# Side-chain changes in a minibinder against an Acidobacteriota four helix bundle protein

A leucine stood out on the target, a four helix bundle protein from an Acidobacteriota bacterium. Helices 2 and 3 of the starting 76-residue minibinder both met its side chain, and a binder tyrosine hydrogen-bonded to its backbone. Around it lay a largely nonpolar helical surface bordered by charged residues.

Target sequence: MFGKTRAMSTAQLLNVLIGMSDSIICERAFEFASRILKLCDRLDQRGSSARLVGRQLMECGTSIGSNAEEAQEGQTKPDYIAKMSISRKEARETTYWLRLIIKNGYATTSELMWEVSEANQLLAMIRAAIRTAKSSPNRGNGL

Starting binder sequence: MSEQEAKLKAVEEPIEKLLKAMEELEKKSPDPKVAKMKSSLEMLKGALPELDAEELEALMDILQIYLYYVRKKLKQ

This is the structural model for those sequences.
């Protein structure tokens, strides 16, 4: 029985799905960072305290994606988990600053609805990615 | 029902739900990335008994990421 093209193994299929899930996180985190920069420009116009909180938000909100992308360059599972854990920390901190901005009236809940929802979803996805890496033998290979 | 059979059933149901959502998304907006996700997931669904317990747990976790992705796209 010759001539059949070799189908992907179940391990290869799982690896494809894992790689695509990392791509989802990075894509959304990049868009989120872009939106955070625009939000921070608006906060600069709302007083010195709003500007200072906006600078904190800008730092953590843009770092979610940069650390998630650095995790893709990881050569081992511990390297990947370490970088994704930093991304998780930045996502959690981002939710804190967004709440503080709303609490102090620098922006309304309605104005920030997209950013709050997206930050929470990024945090949930990154947590799931870290759990997946801890359960899977091959995350350190990137793909 | 054995422990392995229960784990397989627990993974099959979210996969079916996700595949149906991907089908709906493709009707709204064809996307090669979604098509690849769907075909890969369909093939893996047919081979679930070949996965060990750790691989099934990893699959369950990445299904959450896919669910967030597809639900976001359907709302757009």
């Amino acid at each position: 029985m010759f001539g059949k093209t070799r189908a992907m193994s179940t391990a290869q299929l799982l690896n494809v799905l894992i790689g695509m899930s990392d791509s989802i996180i990075c894509e959304r985190a990049f868009e989120f960072a872009s939106r955070i920069l625009k939000l921070c420009d608006r906060l600069d116009q709302r007083g010195s305290s709003a500007r200072l909180v906006g600078r904190q938000l800008m730092e953590c909100g843009t770092s979610i994606g940069s650390n998630a992308e650095e995790a893709q360059e990881g050569q081992t599972k511990p390297d990947y988990i370490a970088k994704m854990s930093i991304s998780r920390k930045e996502a959690r901190e981002t939710t804190y600053w967004l709440r503080l901005i709303i609490k102090n009236g620098y922006a309304t809940t309605s104005e920030l609805m997209w950013e709050v929802s997206e930050a929470n979803q990024l945090l949930a996805m990154i947590r799931a990615a870290i759990r997946t890496a801890k359960s899977s033998p091959n995350r350190g290979n990137g793909l | 029902m054995s422990e392995q059979e229960a784990k397989l059933k627990a993974v099959e149901e979210p996969i079916e739900k996700l595949l149906k959502a991907m089908e709906e998304l493709e009707k709204k907006s064809p996307d090669p990335k979604v098509a690849k996700m769907k075909s890969s997931l369909e093939m893996l669904k047919g081979a679930l008994p070949e996965l060990d317990a750790e691989e099934l747990e990893a699959l369950m976790d990445i299904l959450q990421i896919y669910l967030y992705y597809v639900r976001k796209k359907l709302k757009q």

All structures and binding outcomes described here were computed by a model, and none was measured. Each design was made from the best design so far and compared with it.

## Design 1: S40→N/A47→I

In binder helix 2, S40 rested on that leucine, target L17, while A47 only grazed target T10. The pair counted as a loss for predicted binding and was dropped. N40 made only glancing contacts, and I47 packed against target R6, T10 and L13, while binder L44 and L59 lost target L14 and binder E50 lost T10. The bulkier isoleucine may have pushed the surfaces apart, but the mutations were not separated.

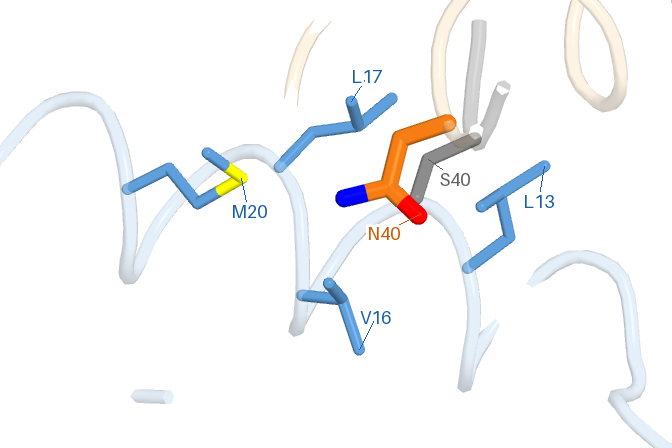
Binder S40→N beside target L13, V16, L17 and M20, with the old side chain gray, the new one orange and target residues blue. In every panel, a dashed line is a polar contact in that particular model; the text goes by what most predictions agree on, which may be fewer bonds.

## Design 2: K72→Y

Binder K72, in helix 3, formed a salt bridge with target E118 and lay close to the positive charge of target R28. According to the model, K72→Y likely enhanced binding, and it was carried forward. Y72 gave up the salt bridge and packed against R28. Replacing charge repulsion with an aromatic ring, a good packing partner for arginine, probably outweighed the lost ion pair.

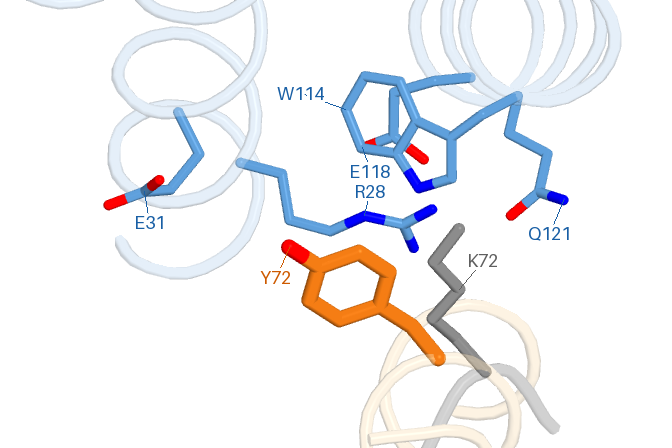
Binder K72→Y with target R28, E31, W114, E118 and Q121.

## Design 3: L59→M/D61→N

In binder helix 3, L59 touched target L14, while D61 lay against target A128 and R131 and formed a salt bridge with the arginine. In the modelled complex, the double mutant bound more favorably than the best design so far and replaced it. M59 reached target L17 as well as L14. N61 hydrogen-bonded to R131 and packed against it and target T132, and binder E55 gained a hydrogen bond to target T10. Broader coverage of the leucines by a flexible methionine was a plausible cause, although neither mutation could be credited alone.

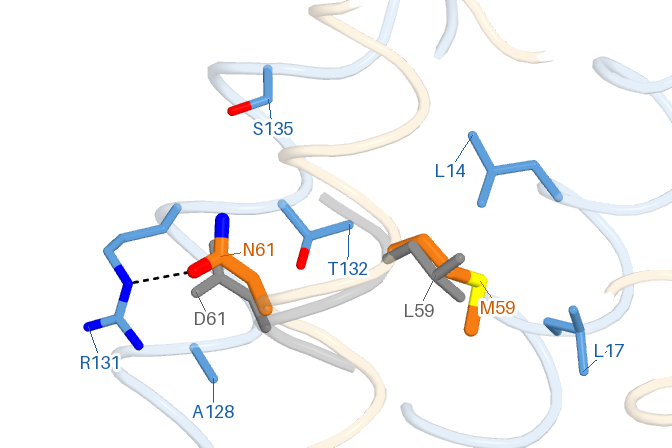
Binder L59→M/D61→N with target L14, L17, A128, R131 and T132.

## Design 4: A58→L/I65→M

Binder A58, in helix 3, brushed target T132 and S135. Further along that helix, I65 sat in a pocket formed by target S21, I24, I25, M125, A128 and A129. The predicted effect on affinity was strongly detrimental, and the pair was discarded. L58 packed against T132, but M65 lost I24 and I25, and binder M59 no longer touched target L14. Either crowding at position 58 or a poorer fit in the pocket could have been responsible.

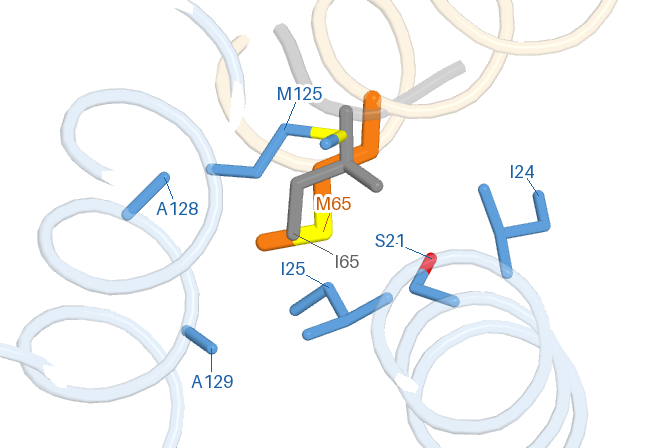
Binder I65→M among target S21, I24, I25, M125, A128 and A129.

## Design 5: I65→Q

Glutamine replaced binder I65, whose contacts spanned the target helices bearing I24 and M125. Following this mutation, the complex showed greatly impaired predicted binding, so isoleucine stayed. Q65 hydrogen-bonded to target S21 but packed only against M125. New hydrogen bonds elsewhere did not compensate, probably because an amide is costly to bury and left much of the nonpolar pocket without a partner.

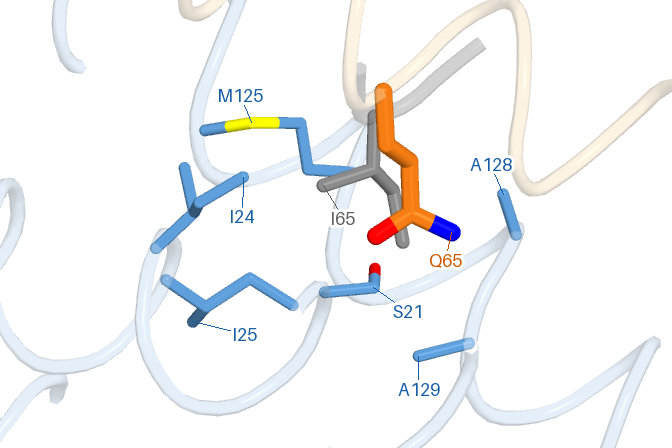
Binder I65→Q among target S21, I24, I25, M125, A128 and A129.

## Design 6: Q64→W

Binder Q64, in helix 3, made a hydrogen bond to target R131. Q64→W amounted to a large loss for predicted binding and was rejected. The tryptophan found no stable contact with the target, and the adjacent binder I65 lost target A129. The large ring apparently sacrificed a polar interaction and disturbed the neighboring pocket without adding useful packing of its own.

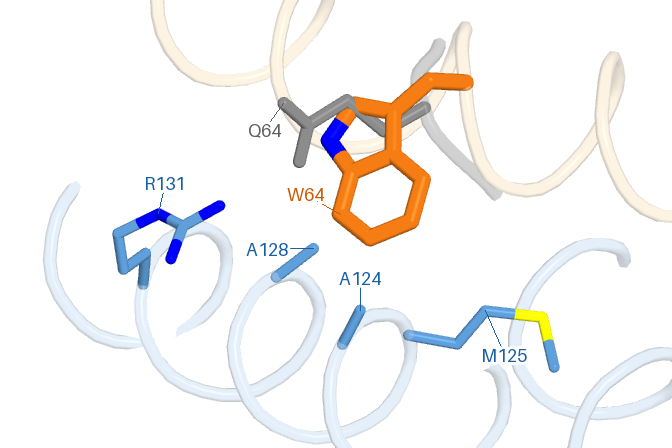
Binder Q64→W with target A124, M125, A128 and R131.

## Design 7: I62→Y/Y72→L

In binder helix 3, I62 contacted target L17, I18 and T132, and Y72 lay against target R28. The model indicated that the pair likely diminished binding severely, and neither mutation was kept. The binder could not be placed reliably, so no new contacts could be assigned. Tyrosine may have been too large for the space at position 62, but losing the ring at 72 could also have contributed.

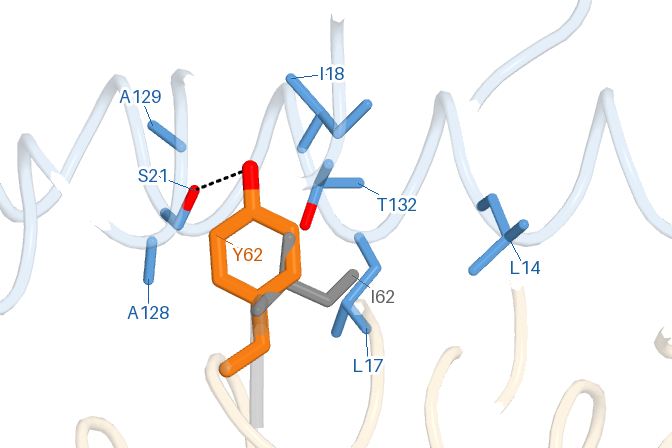
Binder I62→Y with target L14, L17, I18, S21 and T132.

## Design 8: N61→S

Binder N61, in helix 3, hydrogen-bonded to target R131 and touched both R131 and T132. The serine variant was computed to bind about as favorably as the best design so far, which kept N61. S61 retained only the T132 contact, and the hydrogen bond between binder E55 and target T10 disappeared. Neither lost hydrogen bond therefore seemed essential.

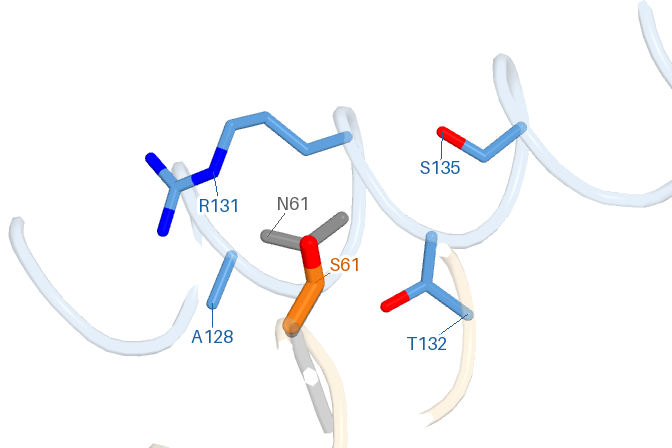
Binder N61→S with target A128, R131, T132 and S135.

## Design 9: E55→Q/Y66→R

Early in binder helix 3, E55 hydrogen-bonded to target T10 and touched target L14. Y66, in the same helix, bonded to the backbone of target L17 and packed against L17, S21 and I24. The expected effect on affinity was highly detrimental, and the pair was set aside. The model gave no dependable arrangement of the complex. Burying a charged arginine on a mostly nonpolar surface was a likely difficulty, though E55→Q could not be excluded.

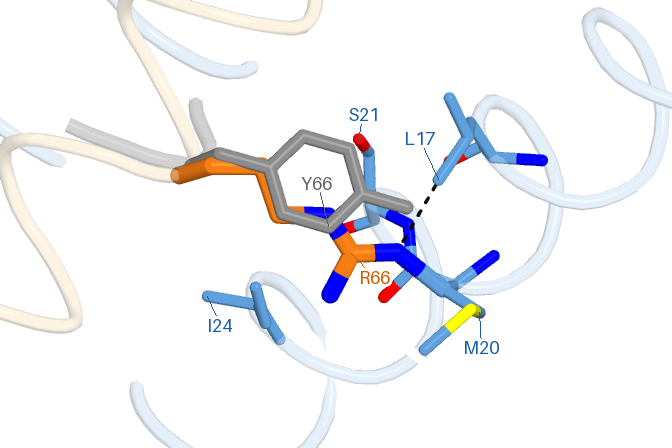
Binder Y66→R with target L17, M20, S21 and I24.

## Design 10: K36→R

Binder K36, in helix 2, leaned against target M20. After K36→R, predicted binding was essentially unchanged, and lysine was retained. R36 only skimmed M20, which suggested that this contact contributed little and that either long, positive side chain was acceptable.

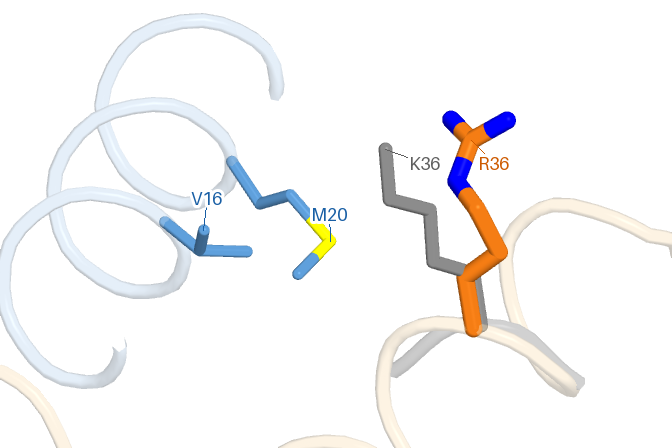
Binder K36→R beside target V16 and M20.

## Design 11: P49→W/Y66→R

Binder P49, late in helix 2, had no consistent target contact, whereas Y66 in helix 3 covered target L17, S21 and I24 and bonded to the L17 backbone. The combination was a heavy loss for predicted binding and was not adopted. Again the binder's placement was too uncertain to read contacts. Because Design 9 shared Y66→R, loss of the tyrosine's ring and hydroxyl was the simplest explanation for both, although that mutation was never tested alone.

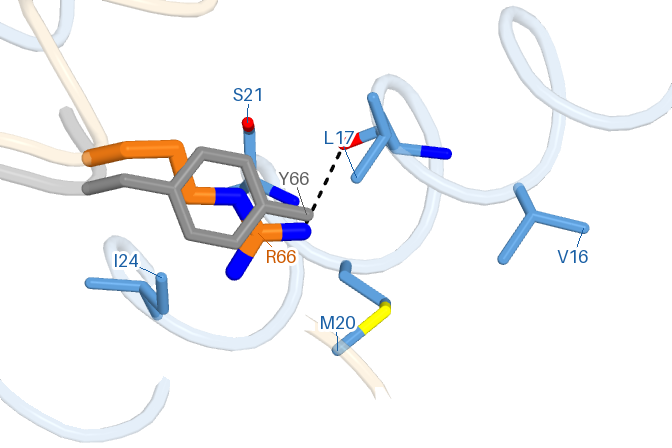
Binder Y66→R with target V16, L17, M20, S21 and I24.

## Design 12: Y68→F

Binder Y68, in helix 3, packed against target Q121, A124 and M125 and made a backbone hydrogen bond to target R28. By the model's estimate, Y68→F likely had no appreciable effect on binding, and tyrosine remained. F68 preserved all of these contacts, implying that the ring did the packing and the hydroxyl was dispensable.

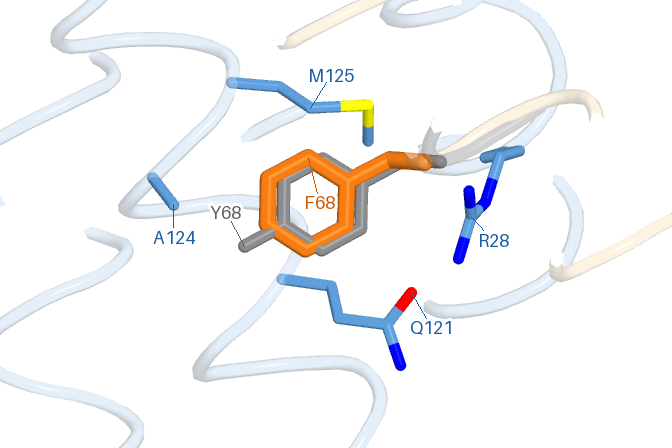
Binder Y68→F with target R28, Q121, A124 and M125.

## Design 13: Y68→H

Histidine replaced the same binder tyrosine over target Q121, A124 and M125. In the computed complex, this variant bound less favorably than the best design so far and was dropped. H68 kept the backbone hydrogen bond and the M125 contact but lost Q121 and A124. Taken with the phenylalanine result, this suggested that a smaller, more polar ring covered the patch inadequately.

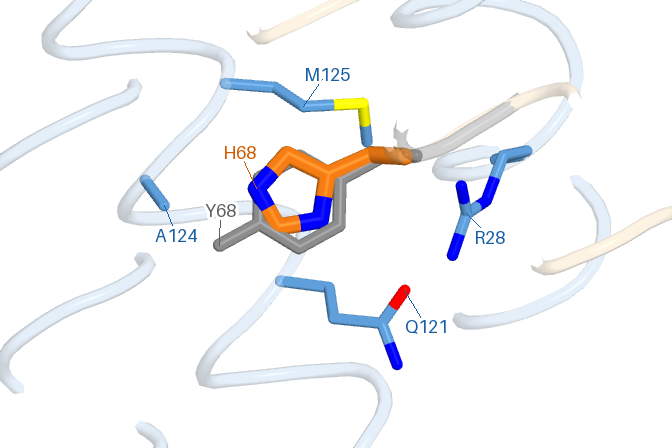
Binder Y68→H with target R28, Q121, A124 and M125.

## Design 14: E55→I

Isoleucine replaced binder E55, the helix 3 residue that bonded to target T10 and rested on target L14. The modelled effect on affinity was sharply detrimental, so glutamate stayed. I55 lost both contacts and instead touched P137 in a target loop. The hydrogen bond had vanished harmlessly in Designs 8 and 12, making the lost L14 packing or negative charge likelier causes. The contacts did not fully explain the size of the drop.

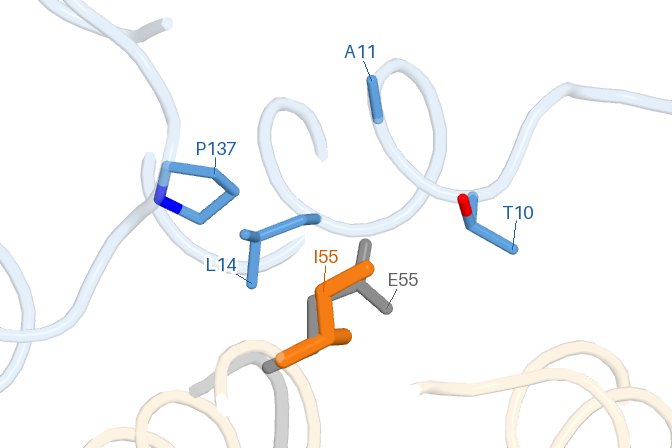
Binder E55→I with target T10, A11, L14 and P137.

## Design 15: I65→M

Binder I65, in the pocket between target I24, I25 and M125, was changed to methionine, this time with A58 intact. Following the mutation, the complex showed much weaker predicted binding, and it was rejected. M65 kept most pocket contacts but lost I24, while binder N61 lost its hold on target R131. This mutation alone was thus enough to produce a loss like that of Design 4. Both methionine and glutamine missed I24, suggesting that the pocket favored isoleucine's branched shape as well as its nonpolar character.

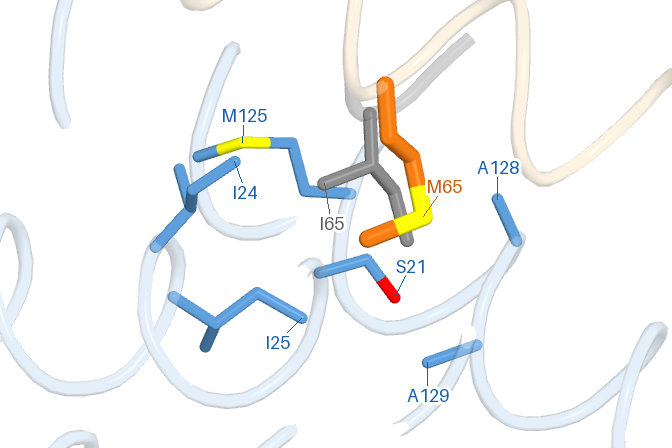
Binder I65→M with target S21, I24, I25, M125, A128 and A129.

## Design 16: S40→N/L44→M

In binder helix 2, S40 contacted target L17, and L44 contacted target L13 and L17. The pair was a gain for predicted binding and became part of the best design so far. N40 added target L13 and M44 added target L14. Binder E50 took over from E55 in hydrogen-bonding to target T10, and binder I62 replaced Y66 against target S21. Fuller coverage of the target's leucines probably helped. S40→N had also appeared in the unfavorable Design 1, with a different partner and background, so its own contribution remained unresolved.

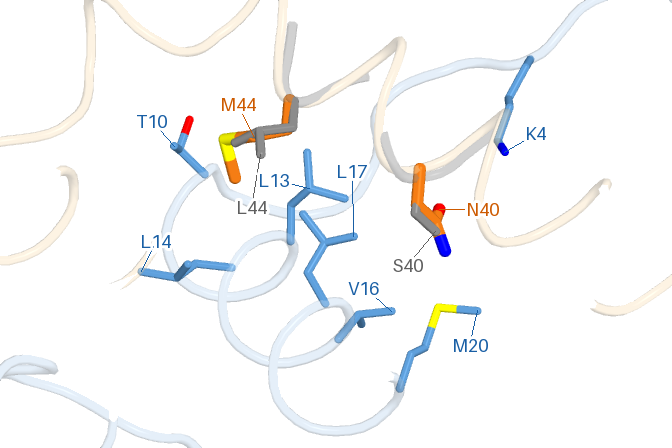
Binder S40→N/L44→M with target T10, L13, L14, V16, L17 and M20.

## Design 17: L51→Q

Binder L51, in the loop between helices 2 and 3, lay against target T10. The model suggested that L51→Q likely reduced binding by a wide margin, and leucine was kept. Q51 formed a hydrogen bond to T10, but binder N40 and M44 lost target L13, and binder L41 lost target L17. Contacts gained elsewhere, including those with target M20, did not compensate. The loop leucine may have helped seat helix 2 on the target's leucine patch.

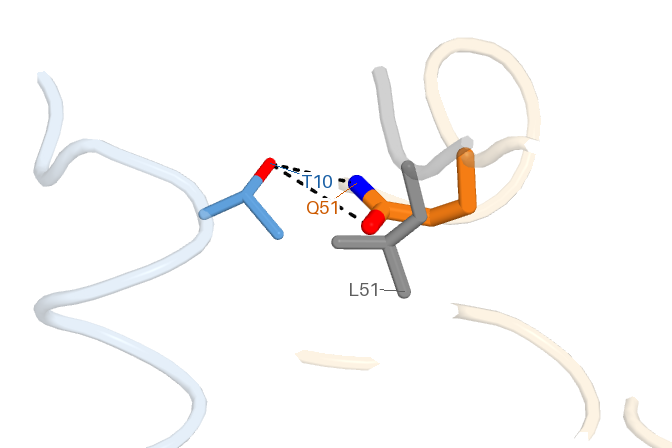
Binder L51→Q beside target T10.

## Combined mutations: S40→N/L44→M/L59→M/D61→N/K72→Y

Design 16 was the best overall, adding its mutations to those of Designs 2 and 3. It was predicted to bind far better than the starting binder, and its interface was modelled with confidence.

Final binder sequence: MSEQEAKLKAVEEPIEKLLKAMEELEKKSPDPKVAKMKSNLEMMKGALPELDAEELEAMMNILQIYLYYVRYKLKQ

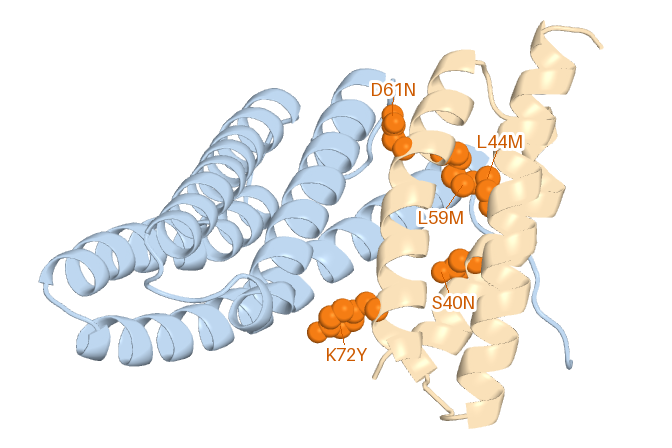
The whole final complex, with the target pale blue, the binder pale orange and side chains that differ from the start as orange spheres.

## What the predictions favored against this target

The predictions favored a closely fitted nonpolar core on binder helix 3. The evidence was firmest for isoleucine at position 65, in the pocket around target I24 and M125. Paired mutations also supported keeping binder I62 and Y66 against target L17. Target L13, L14 and L17 were best served by binder methionines at 44 and 59 with asparagine at 40, although each arrived as part of a pair. Leucine at binder position 51 appeared to support that packing.

Around this core, the model preferred binder glutamate at 55, glutamine at 64 facing target R131, tyrosine or phenylalanine at 68, and tyrosine at 72 against target R28. Binder position 61 accepted asparagine or serine, and position 36 lysine or arginine.

The predictions argued against glutamine at binder positions 51 and 65, methionine at 65, isoleucine at 55, tryptophan at 64, histidine at 68 and lysine at 72, and less directly against tyrosine at 62 and arginine at 66. At both 51 and 65, a new hydrogen bond did not make up for lost nonpolar packing.